The binder covered a mostly helical surface of a bacterial EthD domain-containing protein. Valine, proline, leucine and tyrosine side chains formed a largely nonpolar strip there, bordered by acidic and basic residues, a short loop and part of a second helix.

Target sequence: MIKSIAMMKRKPGISHEEFVRYYEEVHAPLGLKHFPFARYVRNFVKPIPGQEEPPFDVITEFWFANEDDHRKALEFNATPAAKIFREDEDRFMDSSKTVGYLVDERESKILR

Starting design, a minibinder of 77 residues: MSLTDFEQFMSYLQEMYSLLFKLRKKDGGEARDAIIAKIDAARGGFSQYLMSPDDMTDEALAEVRALVEEARRVLAQ

Structure prediction before any mutation:
């Protein structure tokens, strides 16, 4: 498994609720159509009373089954279809605040 | 469905959300509240066509177009 994460902030003037709905109703389906994800998870940040405005509205996790699928996803970014997906991000995200990482995931087994 | 029809559907769908966002910023009004309610009722059903474009119908395209046209009219008031 190859895993990456991205953190994204909603566009100024869009509510968190509309950001969630647009992501789930438009952007995530486009992602599923165009990328060979093994798993695709959006973690929307929940407000905590008394906490300052979070720097991100979502932490998105992407999994690819192997290096070949990950390479295909990177190669997709050079295609006209990738432009459609990146332009869709600009409709609801502040792209200047997007941060992404390739990660080495470590998971504990919980035996109960 | 042709590729051109899917591109039109996508364009209308994306505009529908852009207009919805603008409508929610406006002060209340009967026409504004009515189109917001129509969009909210319909929007969940459009996602399936993004994942399965071959299932998209002329009726679905006409529906999203009609929502956009109404939203444009309301914002122009």
């Amino acid at each position: 498994m190859i895993k990456s994460i991205a953190m994204m902030k909603r566009k100024p003037g869009i509510s968190h609720e509309e950001f969630v709905r647009y992501y789930e109703e438009v952007h995530a389906p486009l992602g599923l159509k165009h990328f060979p994800f093994a798993r695709y998870v959006r973690n929307f940040v929940k407000p905590i009373p008394g906490q300052e405005e979070p720097p991100f509205d979502v932490i998105t996790e992407f999994w690819f089954a192997n290096e070949d699928d990950h390479r295909k996803a990177l190669e997709f970014n050079a295609t006209p279809a990738a432009k459609i997906f990146r332009e869709d991000e600009d409709r609801f995200m502040d792209s200047s605040k997007t941060v992404g990482y390739l990660v080495d995931e470590r998971e504990s087994k919980i035996l109960r | 469905m042709s590729l051109t029809d899917f591109e039109q559907f996508m364009s209308y769908l994306q505009e529908m959300y852009s207009l919805l966002f603008k409508l929610r910023k406006k002060d209340g009004g009967e026409a504004r509240d009515a189109i917001i309610a129509k969009i909210d009722a319909a929007r969940g059903g459009f996602s399936q066509y993004l994942m399965s474009p071959d299932d998209m119908t002329d009726e679905a395209l006409a529906e999203v177009r009609a929502l956009v046209e109404e939203a444009r009219r309301v914002l122009a008031q």

All structures and outcomes were computed rather than measured, with each sequence change judged by how a prediction model rated the interface.

Two binder helices met the target. On the first, M10, L13 and Y17 lay along target L30, V26 and Y22, while Q14 reached target D88 and R91. On the second, R43 paired with target E18 and E25, and L50 and M51 rested on target P29. Each step below changed the binder and was compared with the best design so far.

The first step, M10I, improved predicted binding. Both side chains at this first-helix position packed against target L30, so the contacts alone did not explain the gain. Isoleucine is branched and less flexible than methionine, and may have given up less freedom in settling against the leucine. The substitution was kept.

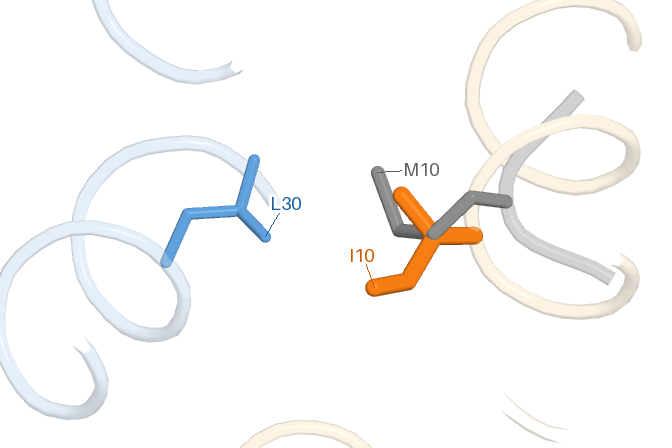
M10I beside target L30, with the old side chain in gray, the new one in orange and target residues in blue. In every panel, a dashed line is a polar contact in that particular model; the discussion ignores those that don't recur across predictions.

With I10M/I39L/S47T, computed binding went down. The restored methionine only grazed target V26, L30, I84 and D88, and T47 on the second helix lost the serine's packing against target E25. Position 39 had no lasting contact in either form. The result agreed with a preference for isoleucine at position 10, although the other substitutions could have contributed. None was retained.

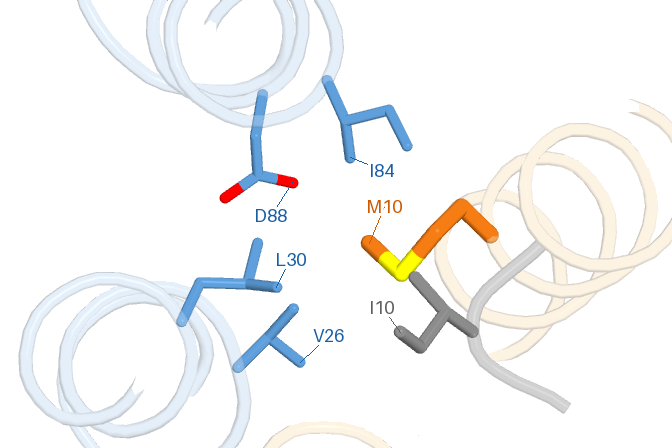
I10M with target V26, L30, I84 and D88.

F6L/L50K was strongly disfavored by the calculation, which could no longer place the binder reliably. Binder F6 had lain against target K33, and binder L50 against target V26 and P29. A lysine at position 50 would bring a charge onto that nonpolar patch, a plausible cause, though the shortening of F6 was not tested separately.

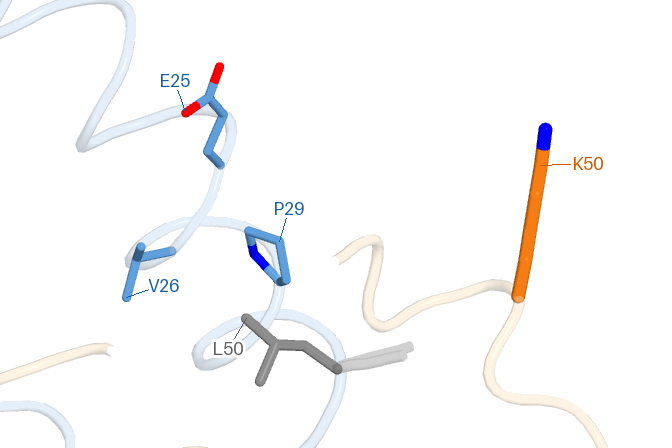
L50K laid onto the earlier design's pose, near target E25, V26 and P29.

The pair S47T/M51Y raised computed binding. On the second helix, T47 still packed against target E25 and added a hydrogen bond to its backbone. Y51 covered target P29 and L32 as the methionine had, but with a flat ring, a shape that often sits well against proline. Either substitution could have supplied the gain, and both entered the best design so far.

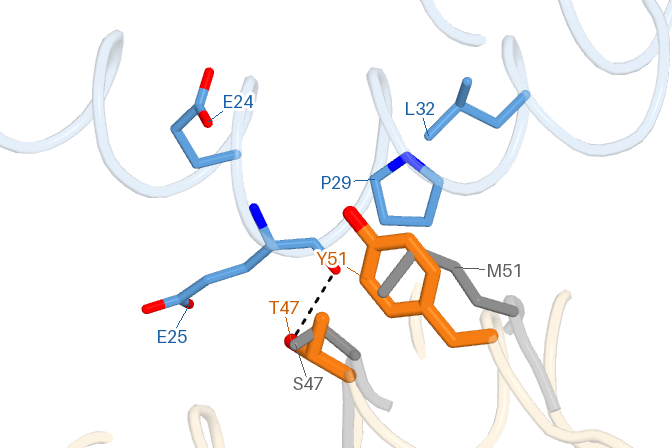
M51Y and S47T with target E24, E25, P29 and L32.

Predicted binding fell sharply with Q14K/G44L. Binder Q14 had hydrogen bonded to target D88 and packed against target R91. The lysine touched both but bonded instead to the backbone of target I84, and its charge may have been unwelcome near the arginine. Binder L44 added bulk against target E25, while binder L13 lost its hold on target V26 and binder R43 its salt bridge to target E18. The pair was dropped.

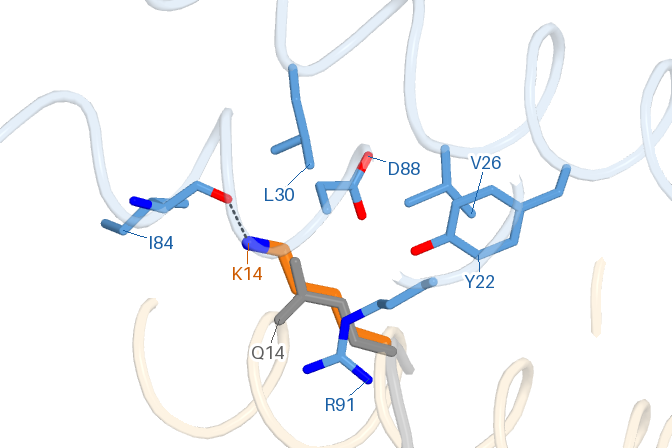
Q14K among target Y22, V26, L30, I84, D88 and R91.

F6R/Q14M/L20I also greatly reduced predicted binding, and no dependable complex emerged. Methionine at position 14 could not reproduce the amide's hydrogen bond to target D88, and arginine at position 6 would put a positive charge beside target K33. Binder L20 had only brushed target E18, making it the least obvious suspect.

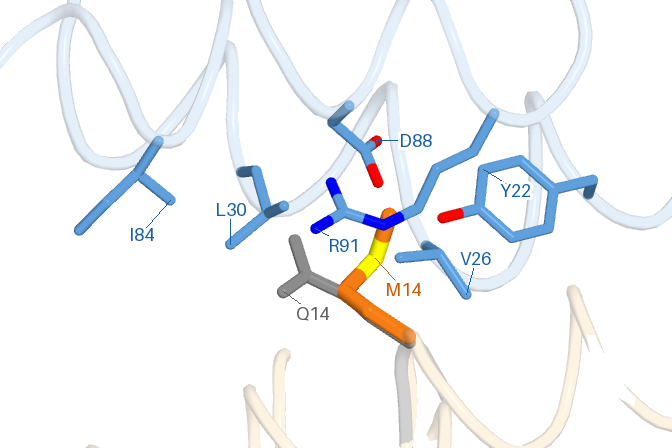
Q14M superimposed on the earlier pose, with target Y22, V26, L30, I84, D88 and R91.

For Y17W/R43E/Y51L, computed binding dropped steeply and the binder's position became uncertain. Binder Y17 had packed against target Y22, E25 and V26 and hydrogen bonded to E25, a fit that the larger tryptophan might not preserve. Binder R43 had formed salt bridges with target E18 and E25, both of which would be expected to repel a glutamate. The ring over target P29 and L32 was removed as well, so the causes could not be separated.

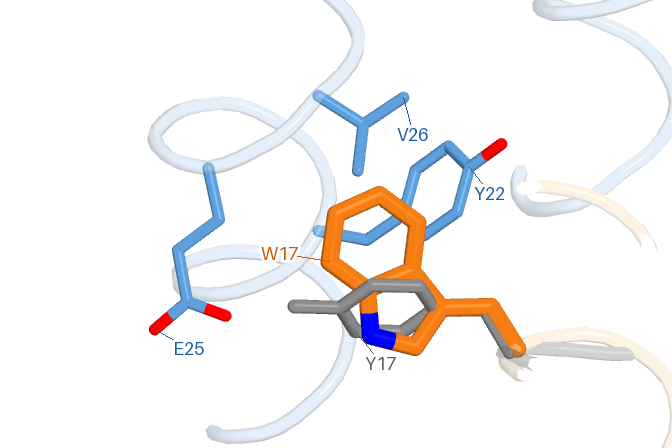
Y17W placed in the earlier pose beside target Y22, E25 and V26.

The calculation heavily disfavored Y17N/L50F/P53V, again without settling on an arrangement. Asparagine was probably too short to span the surface that binder Y17 had covered, and a rigid phenylalanine may have fitted target V26 and P29 less well than leucine. Binder P53, in a loop, had made only glancing contact with target K33.

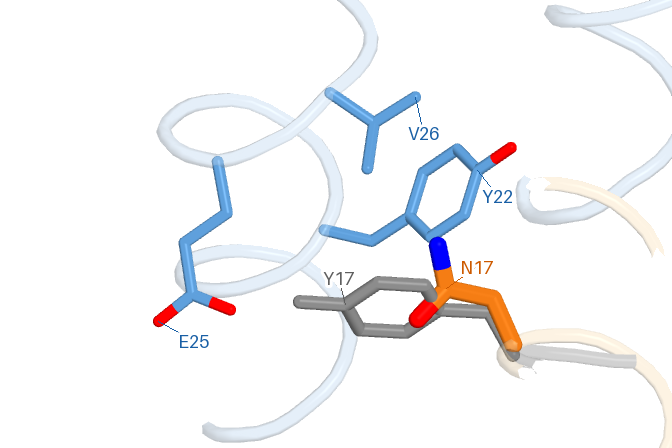
Y17N overlaid on the earlier pose, with target Y22, E25 and V26.

Y51I, made alone, reduced predicted binding. Where the tyrosine had packed against target P29 and L32, the isoleucine scarcely reached P29. A nonpolar side chain was thus not sufficient in itself, and the shorter, branched shape seemed poorly suited to this end of the strip. Tyrosine stayed.

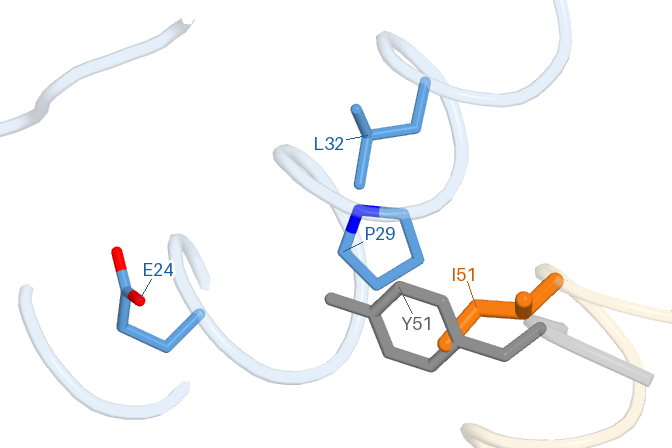
Y51I near target E24, P29 and L32.

Q14E/L20H/R43D brought a large fall in computed binding and left no trustworthy model of the complex. It set one carboxylate beside target D88 and another where binder R43 had paired with target E18 and E25. Repulsion at both sites was a reasonable explanation, with the part played by the peripheral binder H20 unknown.

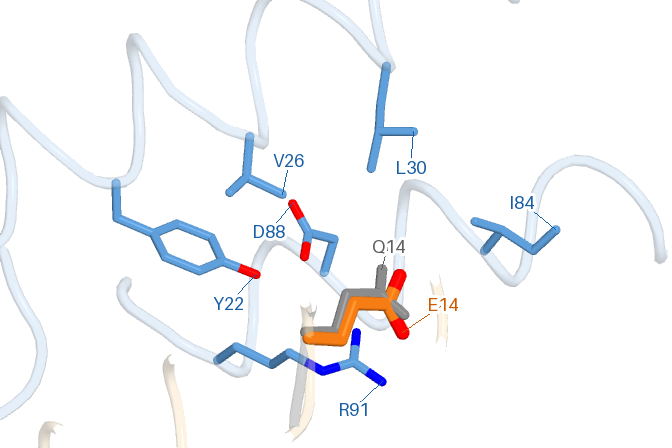
Q14E laid onto the earlier pose among target Y22, V26, L30, I84, D88 and R91.

S18E/K25R/T47S was favored by the calculation. On the first helix, binder S18 had hardly reached target R91, whereas the longer, acidic glutamate formed a salt bridge with it. Binder K25 had simply rested on target G13, but the arginine hydrogen bonded to that residue's backbone and paired with target E18, which binder R43 released. Binder S47 kept the hydrogen bond to the backbone of target E25, so that bond did not require threonine. The new charge pairs probably helped, and all three substitutions were carried forward.

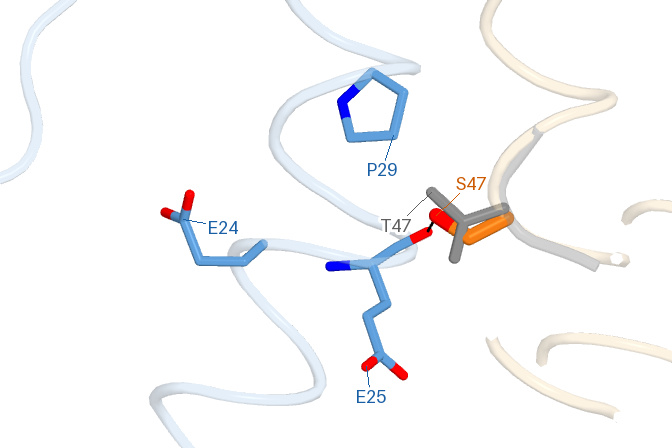
T47S with target E24, E25 and P29.

Predicted binding was essentially unchanged by L3E/G28P/I36V. These positions, in the first helix, the connecting loop and the second helix, had no steady contact with the target before or after. The best design so far remained in place.

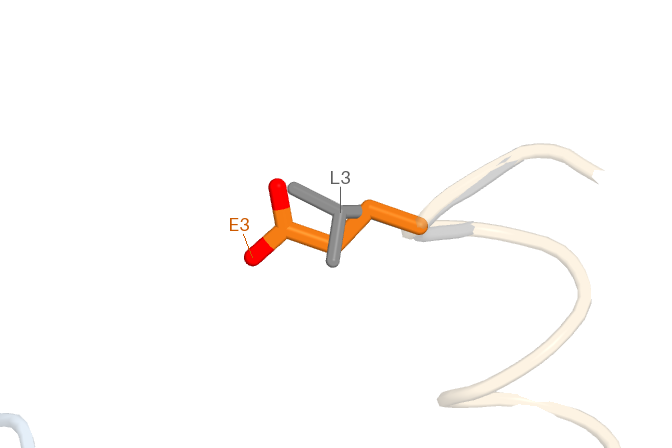
L3E, with no target residue close enough to be drawn.

After F6L/R25S, computed binding went down. The short serine lost both the hydrogen bond to the backbone of target G13 and the salt bridge to target E18, and binder L6 made only faint contact with target K33. Binder S47 also lost its bond to the backbone of target E25. This supported a role for binder R25 without isolating it, and the variant was set aside.

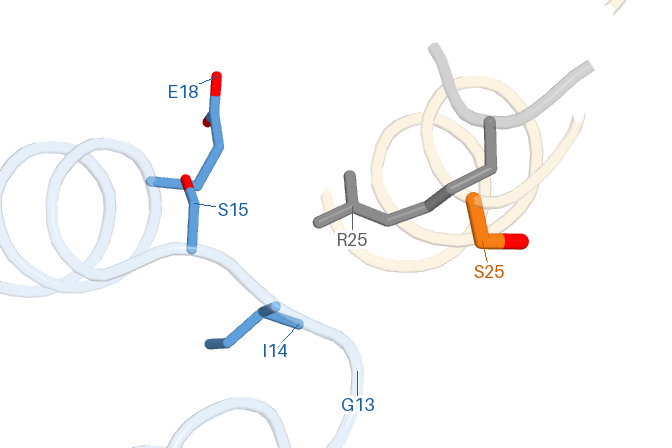
R25S beside target G13, I14, S15 and E18.

E18I/F21Y/R43M reduced predicted binding severely, and the binder shifted on the target. Removing the charges at binder positions 18 and 43 ended their salt bridges to target R91 and E25, respectively. Binder F21 had packed against target I14, E18 and Y22, but the tyrosine held no steady contact. Its hydroxyl may not have been accommodated, or the ring may simply have been carried away by the shift.

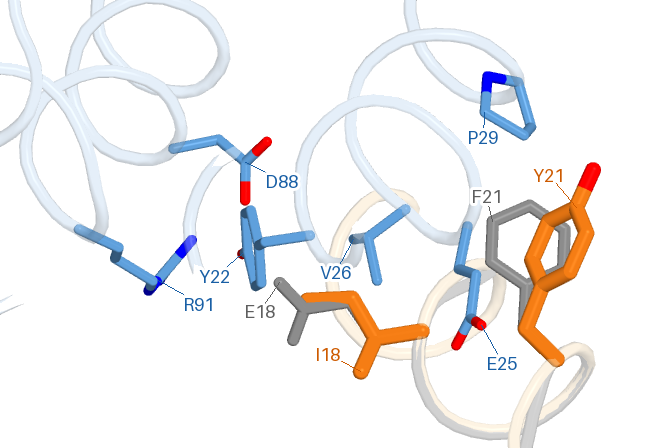
F21Y and E18I, with the old binder laid onto the new pose, near target Y22, E25, V26, P29, D88 and R91.

Predicted binding improved with L3E/D27E/M56F. None of these residues, one in the first helix and two in loops, made steady contact with the target. Elsewhere, binder I10 regained its packing on target L30, binder Y51 gained a hydrogen bond to the backbone of target E24, and binder Q14 lost one to target R91. A small adjustment of the fold was possible, but the contacts gave no direct explanation. This became the best design so far.

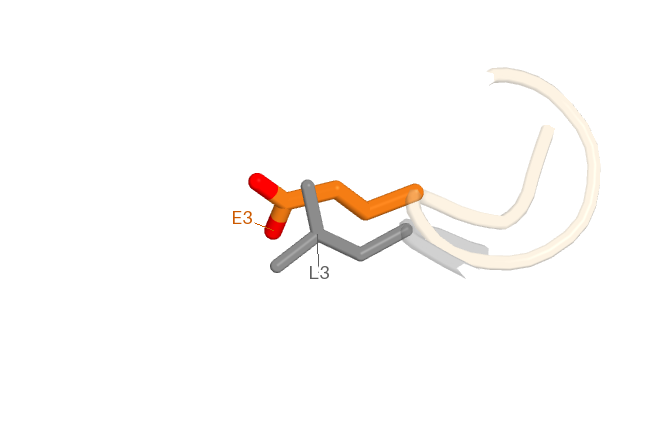
L3E, shown without target residues because none lay near enough.

The step Q14V/R43W/Y51N sent computed binding far down, with no reliable placement of the binder. Valine could not hydrogen bond to target D88, tryptophan offered no charge to target E25, and asparagine lacked the ring that had covered target P29 and L32. Any of these losses could have mattered.

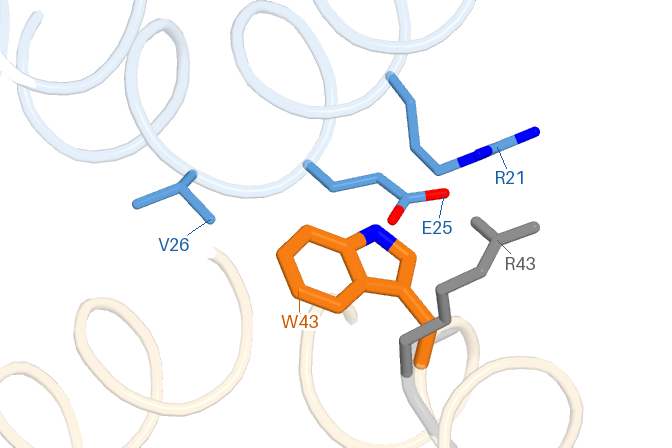
R43W set into the earlier pose near target R21, E25 and V26.

Y17M/R32Y/Y51A left predicted binding about the same. Binder M17 packed against target R21 and Y22 but gave up the tyrosine's contacts with target E25 and V26. Binder A51 scarcely touched target P29, and position 32 stayed out of contact. Binder Q14 regained a hydrogen bond to target R91 and binder R43 packed against target E25, perhaps in compensation. Neither Y17 nor Y51 of the binder was therefore indispensable in this combination, though the variant was not adopted.

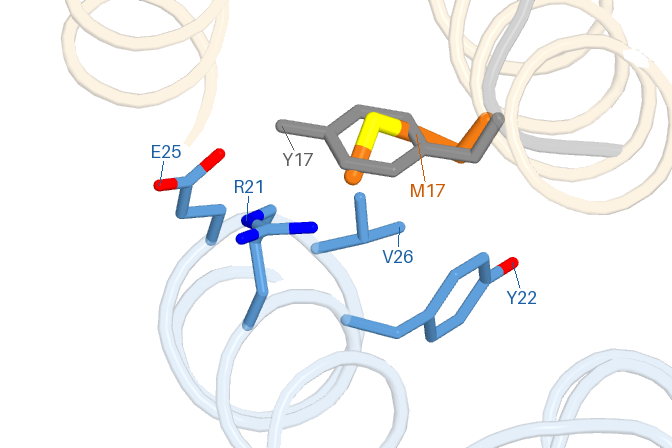
Y17M with target R21, Y22, E25 and V26.

R24M/R43K/Y51H was markedly disfavored by the calculation. Methionine at position 24 removed a positive charge near target R21, and binder K43 kept the salt bridge to target E25, so charge alone did not account for the loss. The lysine did lack the arginine's packing against target R21, and binder H51 retained target P29 but lost target L32 and the bond to the backbone of target E24. Since alanine had just been tolerated at position 51, suspicion fell partly on the lysine, without proof.

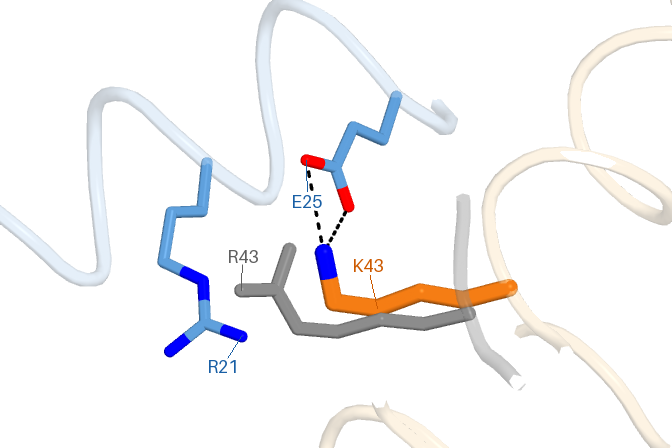
R43K beside target R21 and E25.

The single substitution L50V caused a large reduction in predicted binding. Leucine had packed against target V26 and P29, whereas valine lost V26 and lay against target P29 and L30. Binder Y17 also lost its packing on target E25. Valine is shorter and less comfortable in a helix, so the second helix probably sat less well on the strip. Leucine was retained.

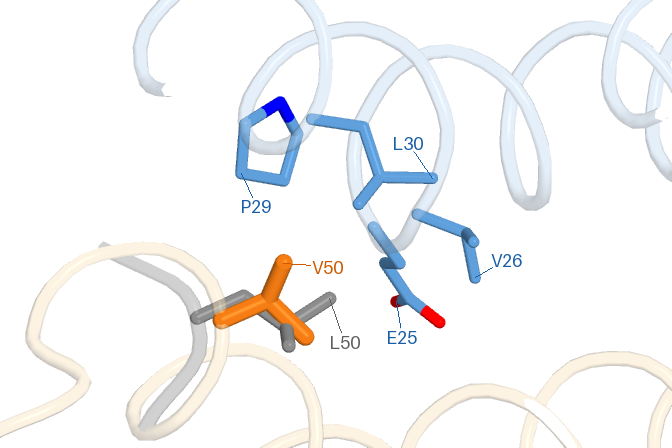
L50V with target E25, V26, P29 and L30.

The best design overall carried L3E/M10I/S18E/K25R/D27E/M51Y/M56F. Its predicted binding was much improved over the start, and its interface was modelled with confidence.

Final design: MSETDFEQFISYLQEMYELLFKLRRKEGGEARDAIIAKIDAARGGFSQYLYSPDDFTDEALAEVRALVEEARRVLAQ

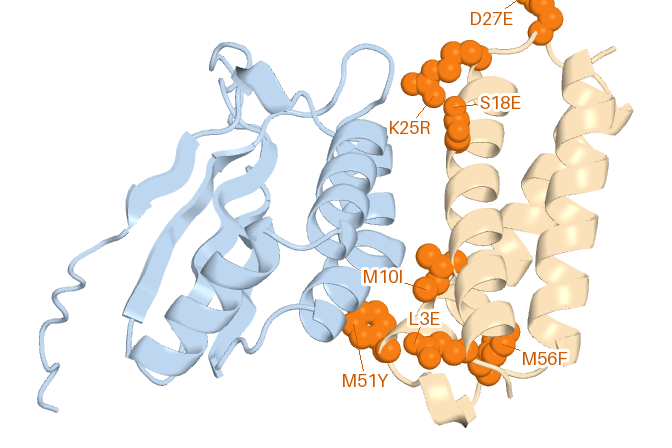
The final complex, with the target in pale blue, the binder in pale orange and side chains that differ from the start as orange spheres.

Taken together, the predictions favored closely fitted nonpolar side chains along the target's strip: binder I10 on target L30, L13 on target V26, and L50 across target V26 and P29. Single substitutions supported isoleucine over methionine at position 10 and leucine over valine at position 50. Binder rings covered the flanks, with F21 against target I14, E18 and Y22, Y17 against target Y22, E25 and V26, and Y51 over target P29 and L32. Tyrosine was preferred to isoleucine at position 51, although one combination did without both tyrosines.

Around the strip, the calculation favored matched polar partners: binder Q14 for target D88, R43 for target E25, a small hydroxyl at position 47 for the backbone of target E25, and R25 for target G13 and E18. Glutamate at binder position 18 arrived in a favored step, but its salt bridge to target R91 was not among the final model's main contacts. Every variant that replaced binder Q14 or R43 had much lower computed binding, always with other substitutions present. The predictions thus argued for keeping those two residues, and for avoiding acids opposite the target's acidic residues and a charged, shortened or bulky aromatic side chain at binder position 50.